Target sequence, a response regulator transcription factor from Bifidobacterium longum (possibly a single domain): MPGTEVCRAIRTKTPEVGLVGVTSYALASFHDEAARCGAQALVGKTDLNGIALAIRNAAQGLSTNELVLGDEGSGNSLSFMDAATAYAVLEDTSYAHRGALSGKERDTLRMYADGSTTKEIAERLGISVATVATFERRALAKLGARSRAHAISICVKRHEI

Starting sequence, a 63-residue minibinder: QFLAIQISRDGRPVDVDGDPVDVNNVDDRGARYDGFDVRALRDELRRQGILSRVARIRVYASR

In silico complex, binder last:
């Protein structure tokens, strides 16, 4: 799962944790995506002091907009939102996407996509075959998929696996 | 690479489903993610007094 989708998944569920993005790429490459996903800041991986400031603000629910985006933050960039605002915006947007896959459901589909059998998945996860079938059934329902192959296709296209 | 850092104020980190994470299974014990040293970050945060006010930091990395 991409780190931006991790932010979106967590922020969709709760306003009560801080989320800070860190990237080795140019900040402009991830800026708007990170903001849309409900992160409270985006910082370069080598800027340890900037990361620490962003974390301090994020722990209080606050965003950090001026630390690392001086030149690139003007003209065309979304602002990073505080945690409560991001949660409210994403909650409103996510009404059409209710029933996002759980981690267990996603792991099950990923293992099927890698060619694992139901038995092998059960053994690797330390669960019963019936439990694997339950995770698959829930995943199909959440995706509106008609088959395992259809569910895998949807997830690959959405970058969920 | 985009790393997502989760900061839980009261020591209650969550997974991507919003469920509580078992703190005994937190998987960031000095792992490096594309040259990013999570231990060095934690040490700097502790030196600045930030970790005394945040209970957990969890790093998510896509591969």
């Amino acid at each position: 799962m991409p780190g931006t989708e991790v932010c979106r998944a967590i922020r969709t569920k709760t306003p009560e944790v801080g989320l800070v993005g860190v990237t080795s790429y140019a900040l402009a490459s991830f800026h708007d995506e990170a903001a849309r996903c409900g992160a409270q800041a985006l910082v370069g991986k080598t800027d340890l002091n900037g990361i620490a400031l962003a974390i301090r603000n994020a722990a209080q629910g606050l965003s950090t907009n001026e630390l690392v985006l001086g030149d690139e933050g003007s003209g065309n960039s979304l602002s990073f939102m505080d945690a409560a605002t991001a949660y409210a915006v994403l909650e409103d947007t996510s009404y059409a996407h209710r029933g996002a896959l759980s981690g267990k459901e996603r792991d099950t589909l990923r293992m099927y996509a890698d060619g694992s059998t139901t038995k092998e998945i059960a053994e690797r996860l330390g669960i019963s075959v019936a439990t694997v079938a339950t995770f698959e059934r829930r995943a199909l329902a959440k995706l509106g998929a008609r088959s395992r192959a259809h569910a895998i296709s949807i997830c690959v296209k959405r970058h969920e696996i | 690479q985009f790393l997502a850092i989760q900061i839980s104020r009261d020591g209650r980190p969550v997974d991507v489903d919003g469920d509580p994470v078992d703190v005994n299974n937190v998987d960031d014990r000095g792992a490096r993610y594309d040259g990013f040293d999570v231990r060095a970050l934690r040490d700097e945060l502790r030196r600045q007094g930030i970790l005394s006010r945040v209970a957990r930091i969890r790093v998510y990395a896509s591969r």

In the starting model, the binder's first strand paired with a target strand through backbone hydrogen bonds from binder Leu3, Ile5 and Ile7 to target Val22, Val20 and Gly18. Binder Phe2, Ala4 and Val16 lay against the target helix carrying Gly3, Val6 and Cys7. Binder Phe36, Leu41, Leu45 and Ile50 covered a second helical surface, around target Leu48, Ile51, Ala52 and Ile55.

All structures and binding effects were predicted computationally, and none was measured. Each candidate was made from, and compared with, the best design at that point, called the parent sequence. Mutations always refer to the binder.

## Candidate 1: Arg12Val

Arg12Val left predicted affinity essentially unchanged. The arginine, in a binder loop, had only grazed target Val17, and the valine made no lasting contact with the target. The position seemed too peripheral for the loss of charge and length to matter, and the starting design remained the parent sequence.

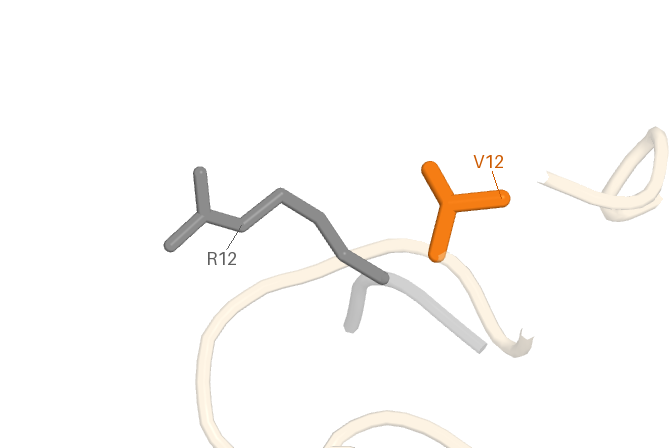
Arg12Val with the old binder laid onto the new pose, the old side chain in gray and the new in orange; target residues, blue in close-ups, are too distant to appear here. Here and below, any dashes link polar atoms that lie close in one sampled model; the description keeps to bonds found in a majority of the models.

## Candidate 2: The first strand and its following loop

Together, Leu3Lys, Ile5Leu, Ile7Leu and Arg9Asp caused a large decrease in predicted affinity. Three of these residues had formed the strand pairing, with Ile5 also resting on target Val20 and Val22, and Ile7 on target Gly18, Val20, Ile55 and Ala59. Arg9 had brushed target Ala59.

The variant could not be placed reliably on the target and was discarded. Leucine lacks the beta branching that suits isoleucine to strands, so the pairing may have suffered, but no single mutation could be blamed.

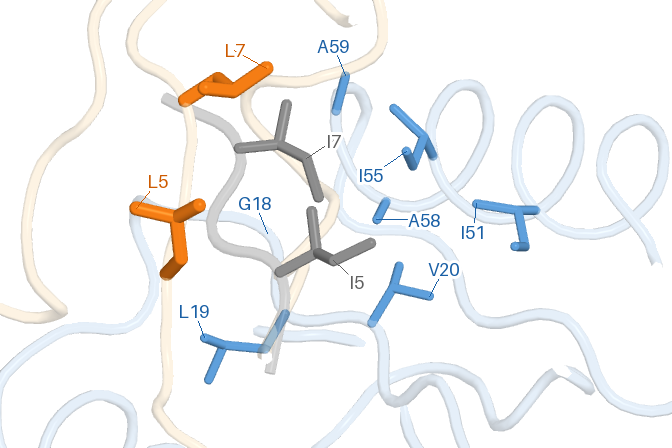
Ile7Leu and Ile5Leu, with the variant laid onto the earlier pose, beside target Gly18, Val20, Ile51, Ile55 and Ala59.

## Candidate 3: Four aromatic substitutions

The combination of Phe2Tyr, Ile5Tyr, Val16Trp and Gln48Tyr ranked far worse and was dropped. In the parent sequence, Phe2 nestled among target residues including Cys7, Phe30, Ala34 and Leu42. Ile5 lay on the target strand, Val16 met target Met1 and Val6, and Gln48 skimmed target Asn49, Ala52 and Arg56. Every mutation added bulk, making crowding plausible, although there was no dependable pose in which to check this.

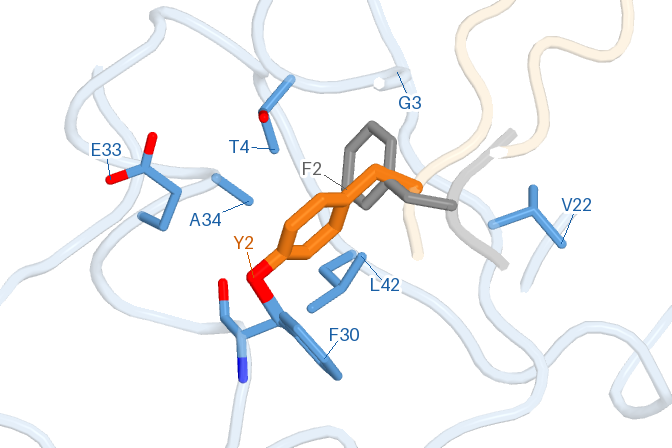
Phe2Tyr with target Gly3, Thr4, Val22, Phe30, Glu33, Ala34 and Leu42.

## Candidate 4: Val16Ala

Val16Ala had a negative predicted effect. The loop valine had leaned on target Met1 and Val6, whereas the alanine variant's position on the target was uncertain. Removing two methyl groups may have reduced nonpolar packing or support for the loop itself. Valine was retained.

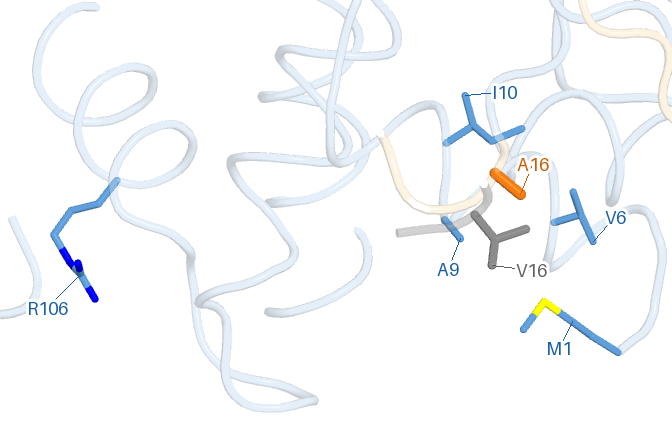
Val16Ala with target Met1, Val6, Ala9, Ile10 and Arg106.

## Candidate 5: Asp15Pro

Asp15Pro produced a large increase in predicted affinity. Direct contacts explained little: the aspartate had lightly touched target Ile10, and the proline was just as marginal against target Lys13. Nearby, binder Gln6 and Val16 gained packing against target Ile10, while binder Tyr60 lost it.

Proline restricts the backbone and may have held this loop in a shape that suited the target helix. Removing a negative charge near a nonpolar surface could also have helped. This candidate became the parent sequence.

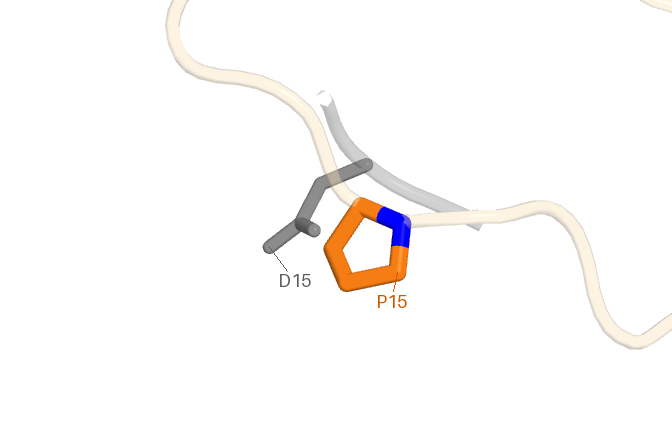
Asp15Pro, with no target residue near enough to be drawn.

## Candidate 6: Val14Trp

Val14Trp was predicted to destabilize the complex. The tryptophan kept the loop valine's contacts with target Ile10, Lys13 and Val17 and added target Thr14, while binder Val16 lost target Met1. The large ring may have strained the loop, though the contacts gave no clear cause. Reaching more of the target had not helped, and the mutation was rejected.

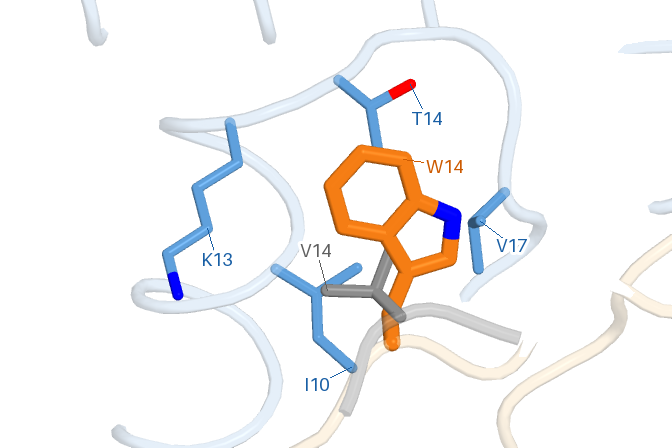
Val14Trp beside target Ile10, Lys13, Thr14 and Val17.

## Candidate 7: Pro13Leu

The predicted effect of Pro13Leu was neutral. Neither side chain engaged the target consistently. Proline apparently offered no special advantage at this point in the loop, in contrast to position 15, and the parent sequence stayed as it was.

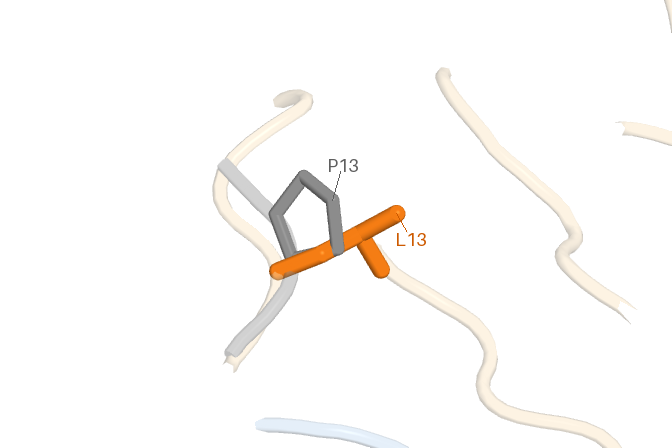
Pro13Leu, with no target residue within drawing range.

## Candidate 8: Gln48Lys

Gln48Lys ranked about level with the parent sequence. In the parent's model, this helix glutamine hydrogen-bonded to target Asn49 and Arg56. Lysine kept the first bond, lost the second and lay against target Asn49, Ala52 and Leu53. Packing by its long aliphatic stem may have offset the missing bond. The mutation was not carried forward.

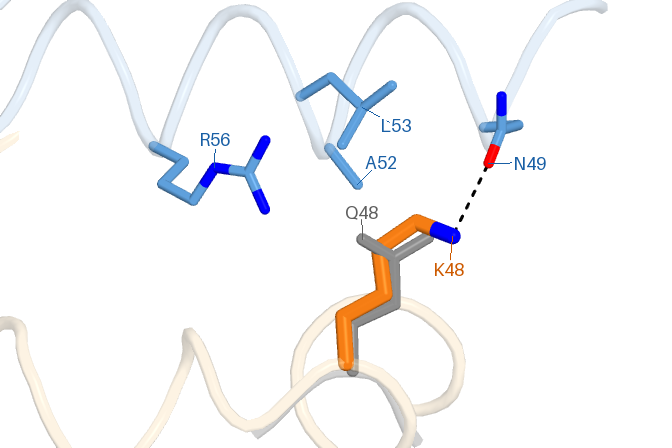
Gln48Lys with target Asn49, Ala52, Leu53 and Arg56.

## Candidate 9: Phe36Arg

With Phe36Arg, predicted affinity decreased. The loop phenylalanine had covered target Lys45 and Ile51, but arginine made only a glancing contact with that lysine. Binder Asp34 also lost its backbone hydrogen bond to target Lys45, and binder Leu41 came away from target Leu48 and Ile55.

A positive charge was probably a poor match for a nonpolar patch bordered by lysine, and the ring may have helped seat its neighbors. Phe36 was kept.

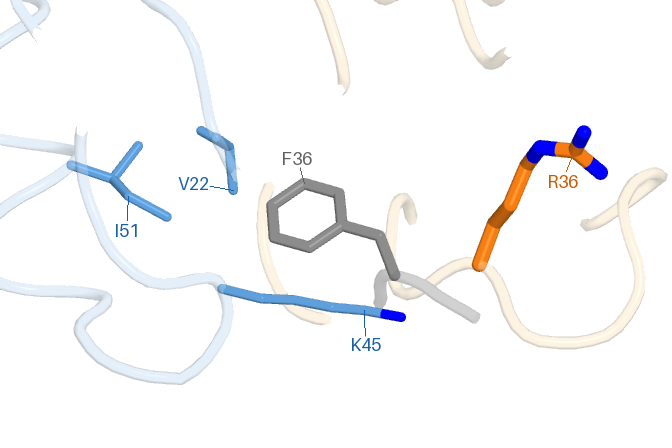
Phe36Arg beside target Val22, Lys45 and Ile51.

## Candidate 10: Ser62Ala

Ser62Ala made no appreciable difference to predicted affinity. Both residues, near the binder's C-terminus, only brushed target Gly3, suggesting that the hydroxyl contributed little. The parent sequence was unchanged.

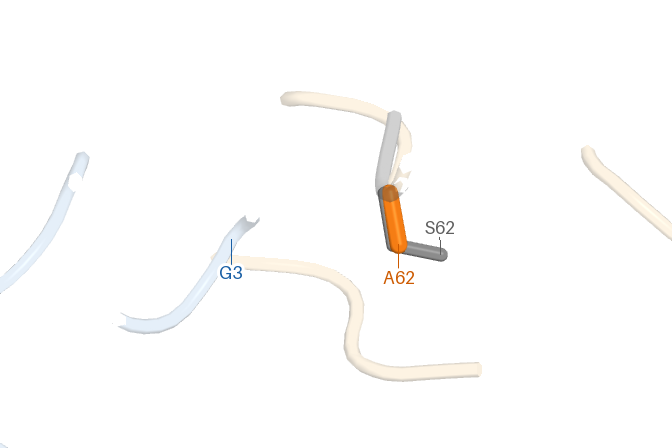
Ser62Ala near target Gly3.

## Candidate 11: Leu41Tyr

Leu41Tyr ranked worse. From the binder helix, leucine had fitted against target Leu48, Ile51 and Ile55. Tyrosine kept the first two, lost the third, and both packed against target Lys45 and hydrogen-bonded to its backbone.

Binder Phe36 and Ala40 gained contacts with target Thr23 and Leu48, respectively. However, binder Val16 lost target Met1 and Val6, and binder Asp34 lost its backbone bond to target Lys45. The longer side chain seemed to shift the binder at a cost that the new hydrogen bond did not repay, and leucine stayed.

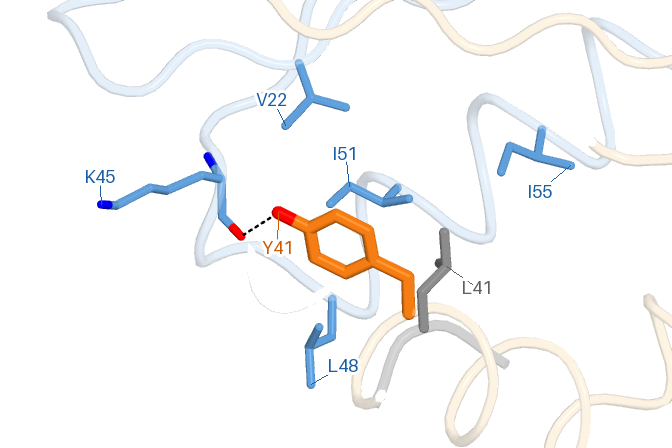
Leu41Tyr with target Val22, Lys45, Leu48, Ile51 and Ile55.

## Candidate 12: Positions 2, 15, 45 and 50

Phe2Tyr, Pro15Ile, Leu45Tyr and Ile50Val had a strongly negative predicted effect as a set. Both tyrosines retained the contacts of the residues they replaced, and Ile15 grazed target Lys13 as proline had. The shorter Val50 kept target Arg56 but lost Ala52. Binder Val16 lost target Met1 and Val6, while binder Gln1 gained a backbone hydrogen bond to target Ser24.

Given candidate 5, removing the proline was a plausible contributor, but its share could not be separated from the others. None of the mutations was kept.

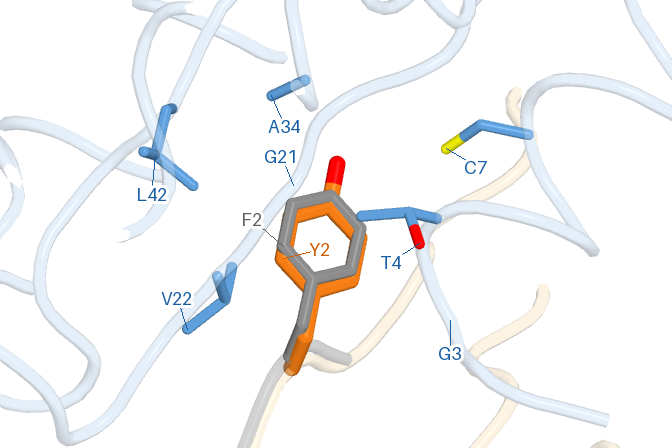
Phe2Tyr among target Gly3, Thr4, Cys7, Gly21, Val22, Ala34 and Leu42.

## Candidate 13: Phe2Asn

Predicted affinity stayed about the same with Phe2Asn. The ring's broad packing against target Gly3, Thr4, Cys7, Gly21, Phe30, Ala34 and Leu42 disappeared, and asparagine instead touched and hydrogen-bonded to target Thr23. The backbone bond from binder Gln1 moved from target Thr23 to Ser24, binder Phe36 gained target Leu48, and binder Val16 lost target Met1 and Val6.

The new arrangement may have compensated for the lost packing, or the ring may have contributed less than its contacts implied. The parent sequence kept Phe2.

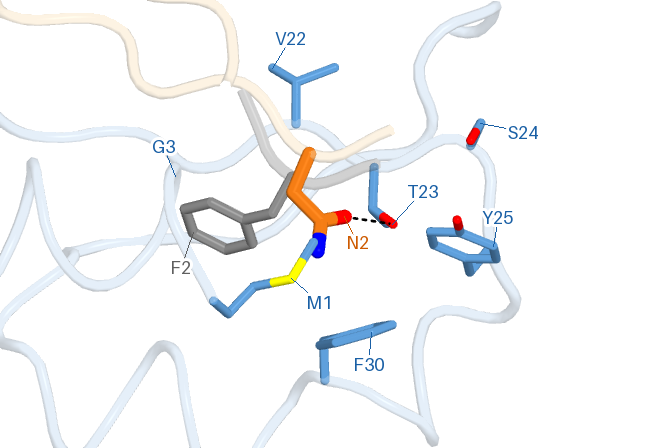
Phe2Asn with target Met1, Gly3, Val22, Thr23, Ser24, Tyr25 and Phe30.

## Candidate 14: Positions 7, 14, 45 and 48

Combining Ile7Val, Val14Asn, Leu45Tyr and Gln48Met lowered predicted affinity sharply. Val7 preserved the backbone bond to target Gly18 but no longer reached Val20. Asn14 gave up the packing against target Ile10, Lys13 and Val17, and Tyr45 lost target Ile55 and scarcely met Ala52. Met48 exchanged hydrogen bonds for packing against target Ala52 and Leu53.

Binder Leu41 also lost target Leu48, although other residues gained contacts with target Ala9, Asn49 and Ile55. Thinner nonpolar packing at several places could explain the result, and the set was discarded.

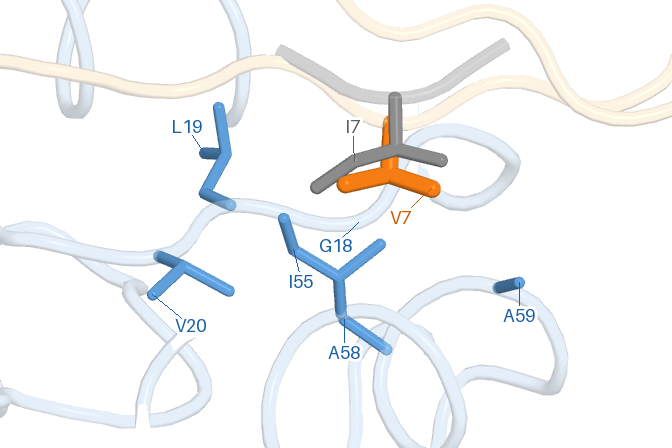
Ile7Val with target Gly18, Leu19, Val20, Ile55, Ala58 and Ala59.

## Candidate 15: Positions 2, 3, 7 and 16

Phe2Arg, Leu3Val, Ile7Leu and Val16Leu were jointly predicted to destabilize the complex greatly. Arg2 lay against only target Tyr25 and Phe30. Val3 and Leu7 maintained their backbone bonds, but Leu7 traded target Val20 for Ala58, and Leu16 retained only target Ile10. Binder Ala4 lost target Gly3 and Val6, binder Gln1 lost its bond to target Thr23, and binder Val54 gained target Ala59.

Strand pairing was apparently insufficient once the surrounding side chains fitted less well. No individual cause was isolated, and the parent sequence stood.

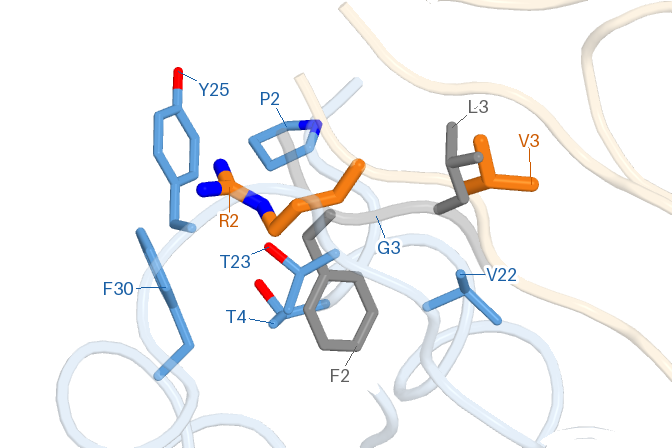
Phe2Arg and Leu3Val with target Pro2, Gly3, Thr4, Val22, Thr23, Tyr25 and Phe30.

## Candidate 16: Positions 20, 30, 33 and 48

The candidate carrying Pro20Leu, Gly30Asn, Tyr33Phe and Gln48Arg ranked better. Strand position 20 and loop positions 30 and 33 had no persistent target contact before or after. Arg48 kept the hydrogen bond to target Asn49, lost the one to target Arg56 and gained packing against target Ala52.

A similar exchange with lysine had been neutral, so the contacts did not explain the gain. The other mutations might have acted through the binder's own fold. All four entered the parent sequence.

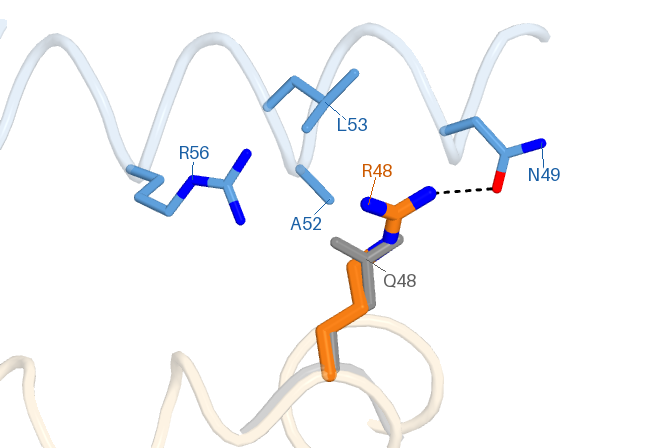
Gln48Arg with target Asn49, Ala52, Leu53 and Arg56.

## Candidate 17: Positions 9, 40, 44 and 63

Arg9Asn, Ala40Leu, Glu44Arg and Arg63Gln together brought a large fall in predicted affinity. Arg9 had hydrogen-bonded to the backbone of target Ala59, whereas the shorter asparagine only rested against that residue. Positions 40 and 63 lost faint contacts, and Arg44 merely skimmed target Leu48.

Binder Gln1, Ala4 and Gln6 lost interactions with target Lys45, Gly3 and Ile10, respectively, while binder Val14 and Val23 gained some packing. The missing bond to target Ala59 may have mattered, but that was not tested alone. The set was rejected.

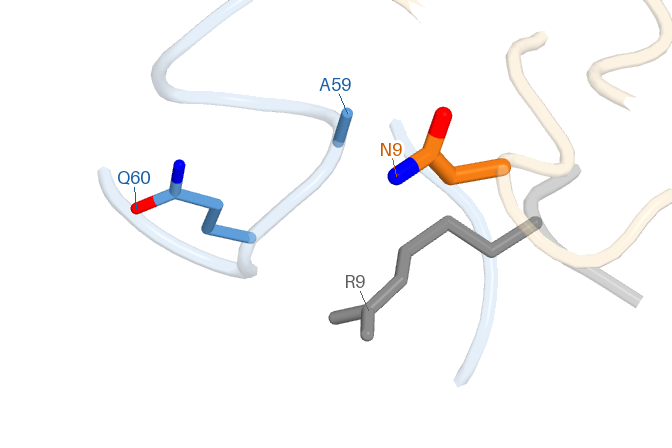
Arg9Asn beside target Ala59 and Gln60.

## Resulting design

Candidate 16 was the best overall. It carried Asp15Pro, Pro20Leu, Gly30Asn, Tyr33Phe and Gln48Arg, ranked far better than the start and had a confidently predicted interface.

Final sequence: QFLAIQISRDGRPVPVDGDLVDVNNVDDRNARFDGFDVRALRDELRRRGILSRVARIRVYASR

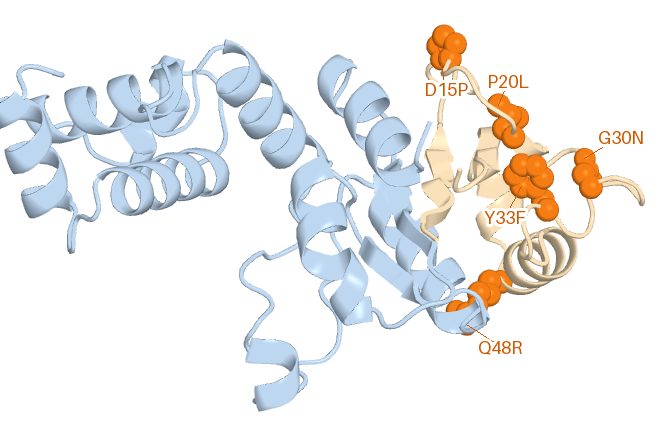
The whole final complex, with the target in pale blue, the binder in pale orange and side chains that differ from the start as orange spheres.

The predictions favored a binder strand paired through positions 3, 5 and 7 with target Val22, Val20 and Gly18. Isoleucine remained at 5 and 7, though alternatives were tried only in combinations. Beside this strand, nonpolar Phe36, Leu41, Leu45 and Ile50 covered the target helix around Ile51 and Ile55. Near the other target helix, the favored binder loop was Val14, Pro15 and Val16, with proline giving the largest predicted gain.

At the rim, binder Arg9 hydrogen-bonded to target Ala59, and glutamine, lysine or arginine at binder position 48 could each bond to target Asn49. Binder position 2 accepted either a well-packed phenylalanine or a hydrogen-bonding asparagine, and positions 12, 13 and 62 tolerated the mutations tried. The predictions argued against arginine at 36, larger aromatic side chains at 14 or 41, trimming Val16 to alanine, and replacing several packing residues at once.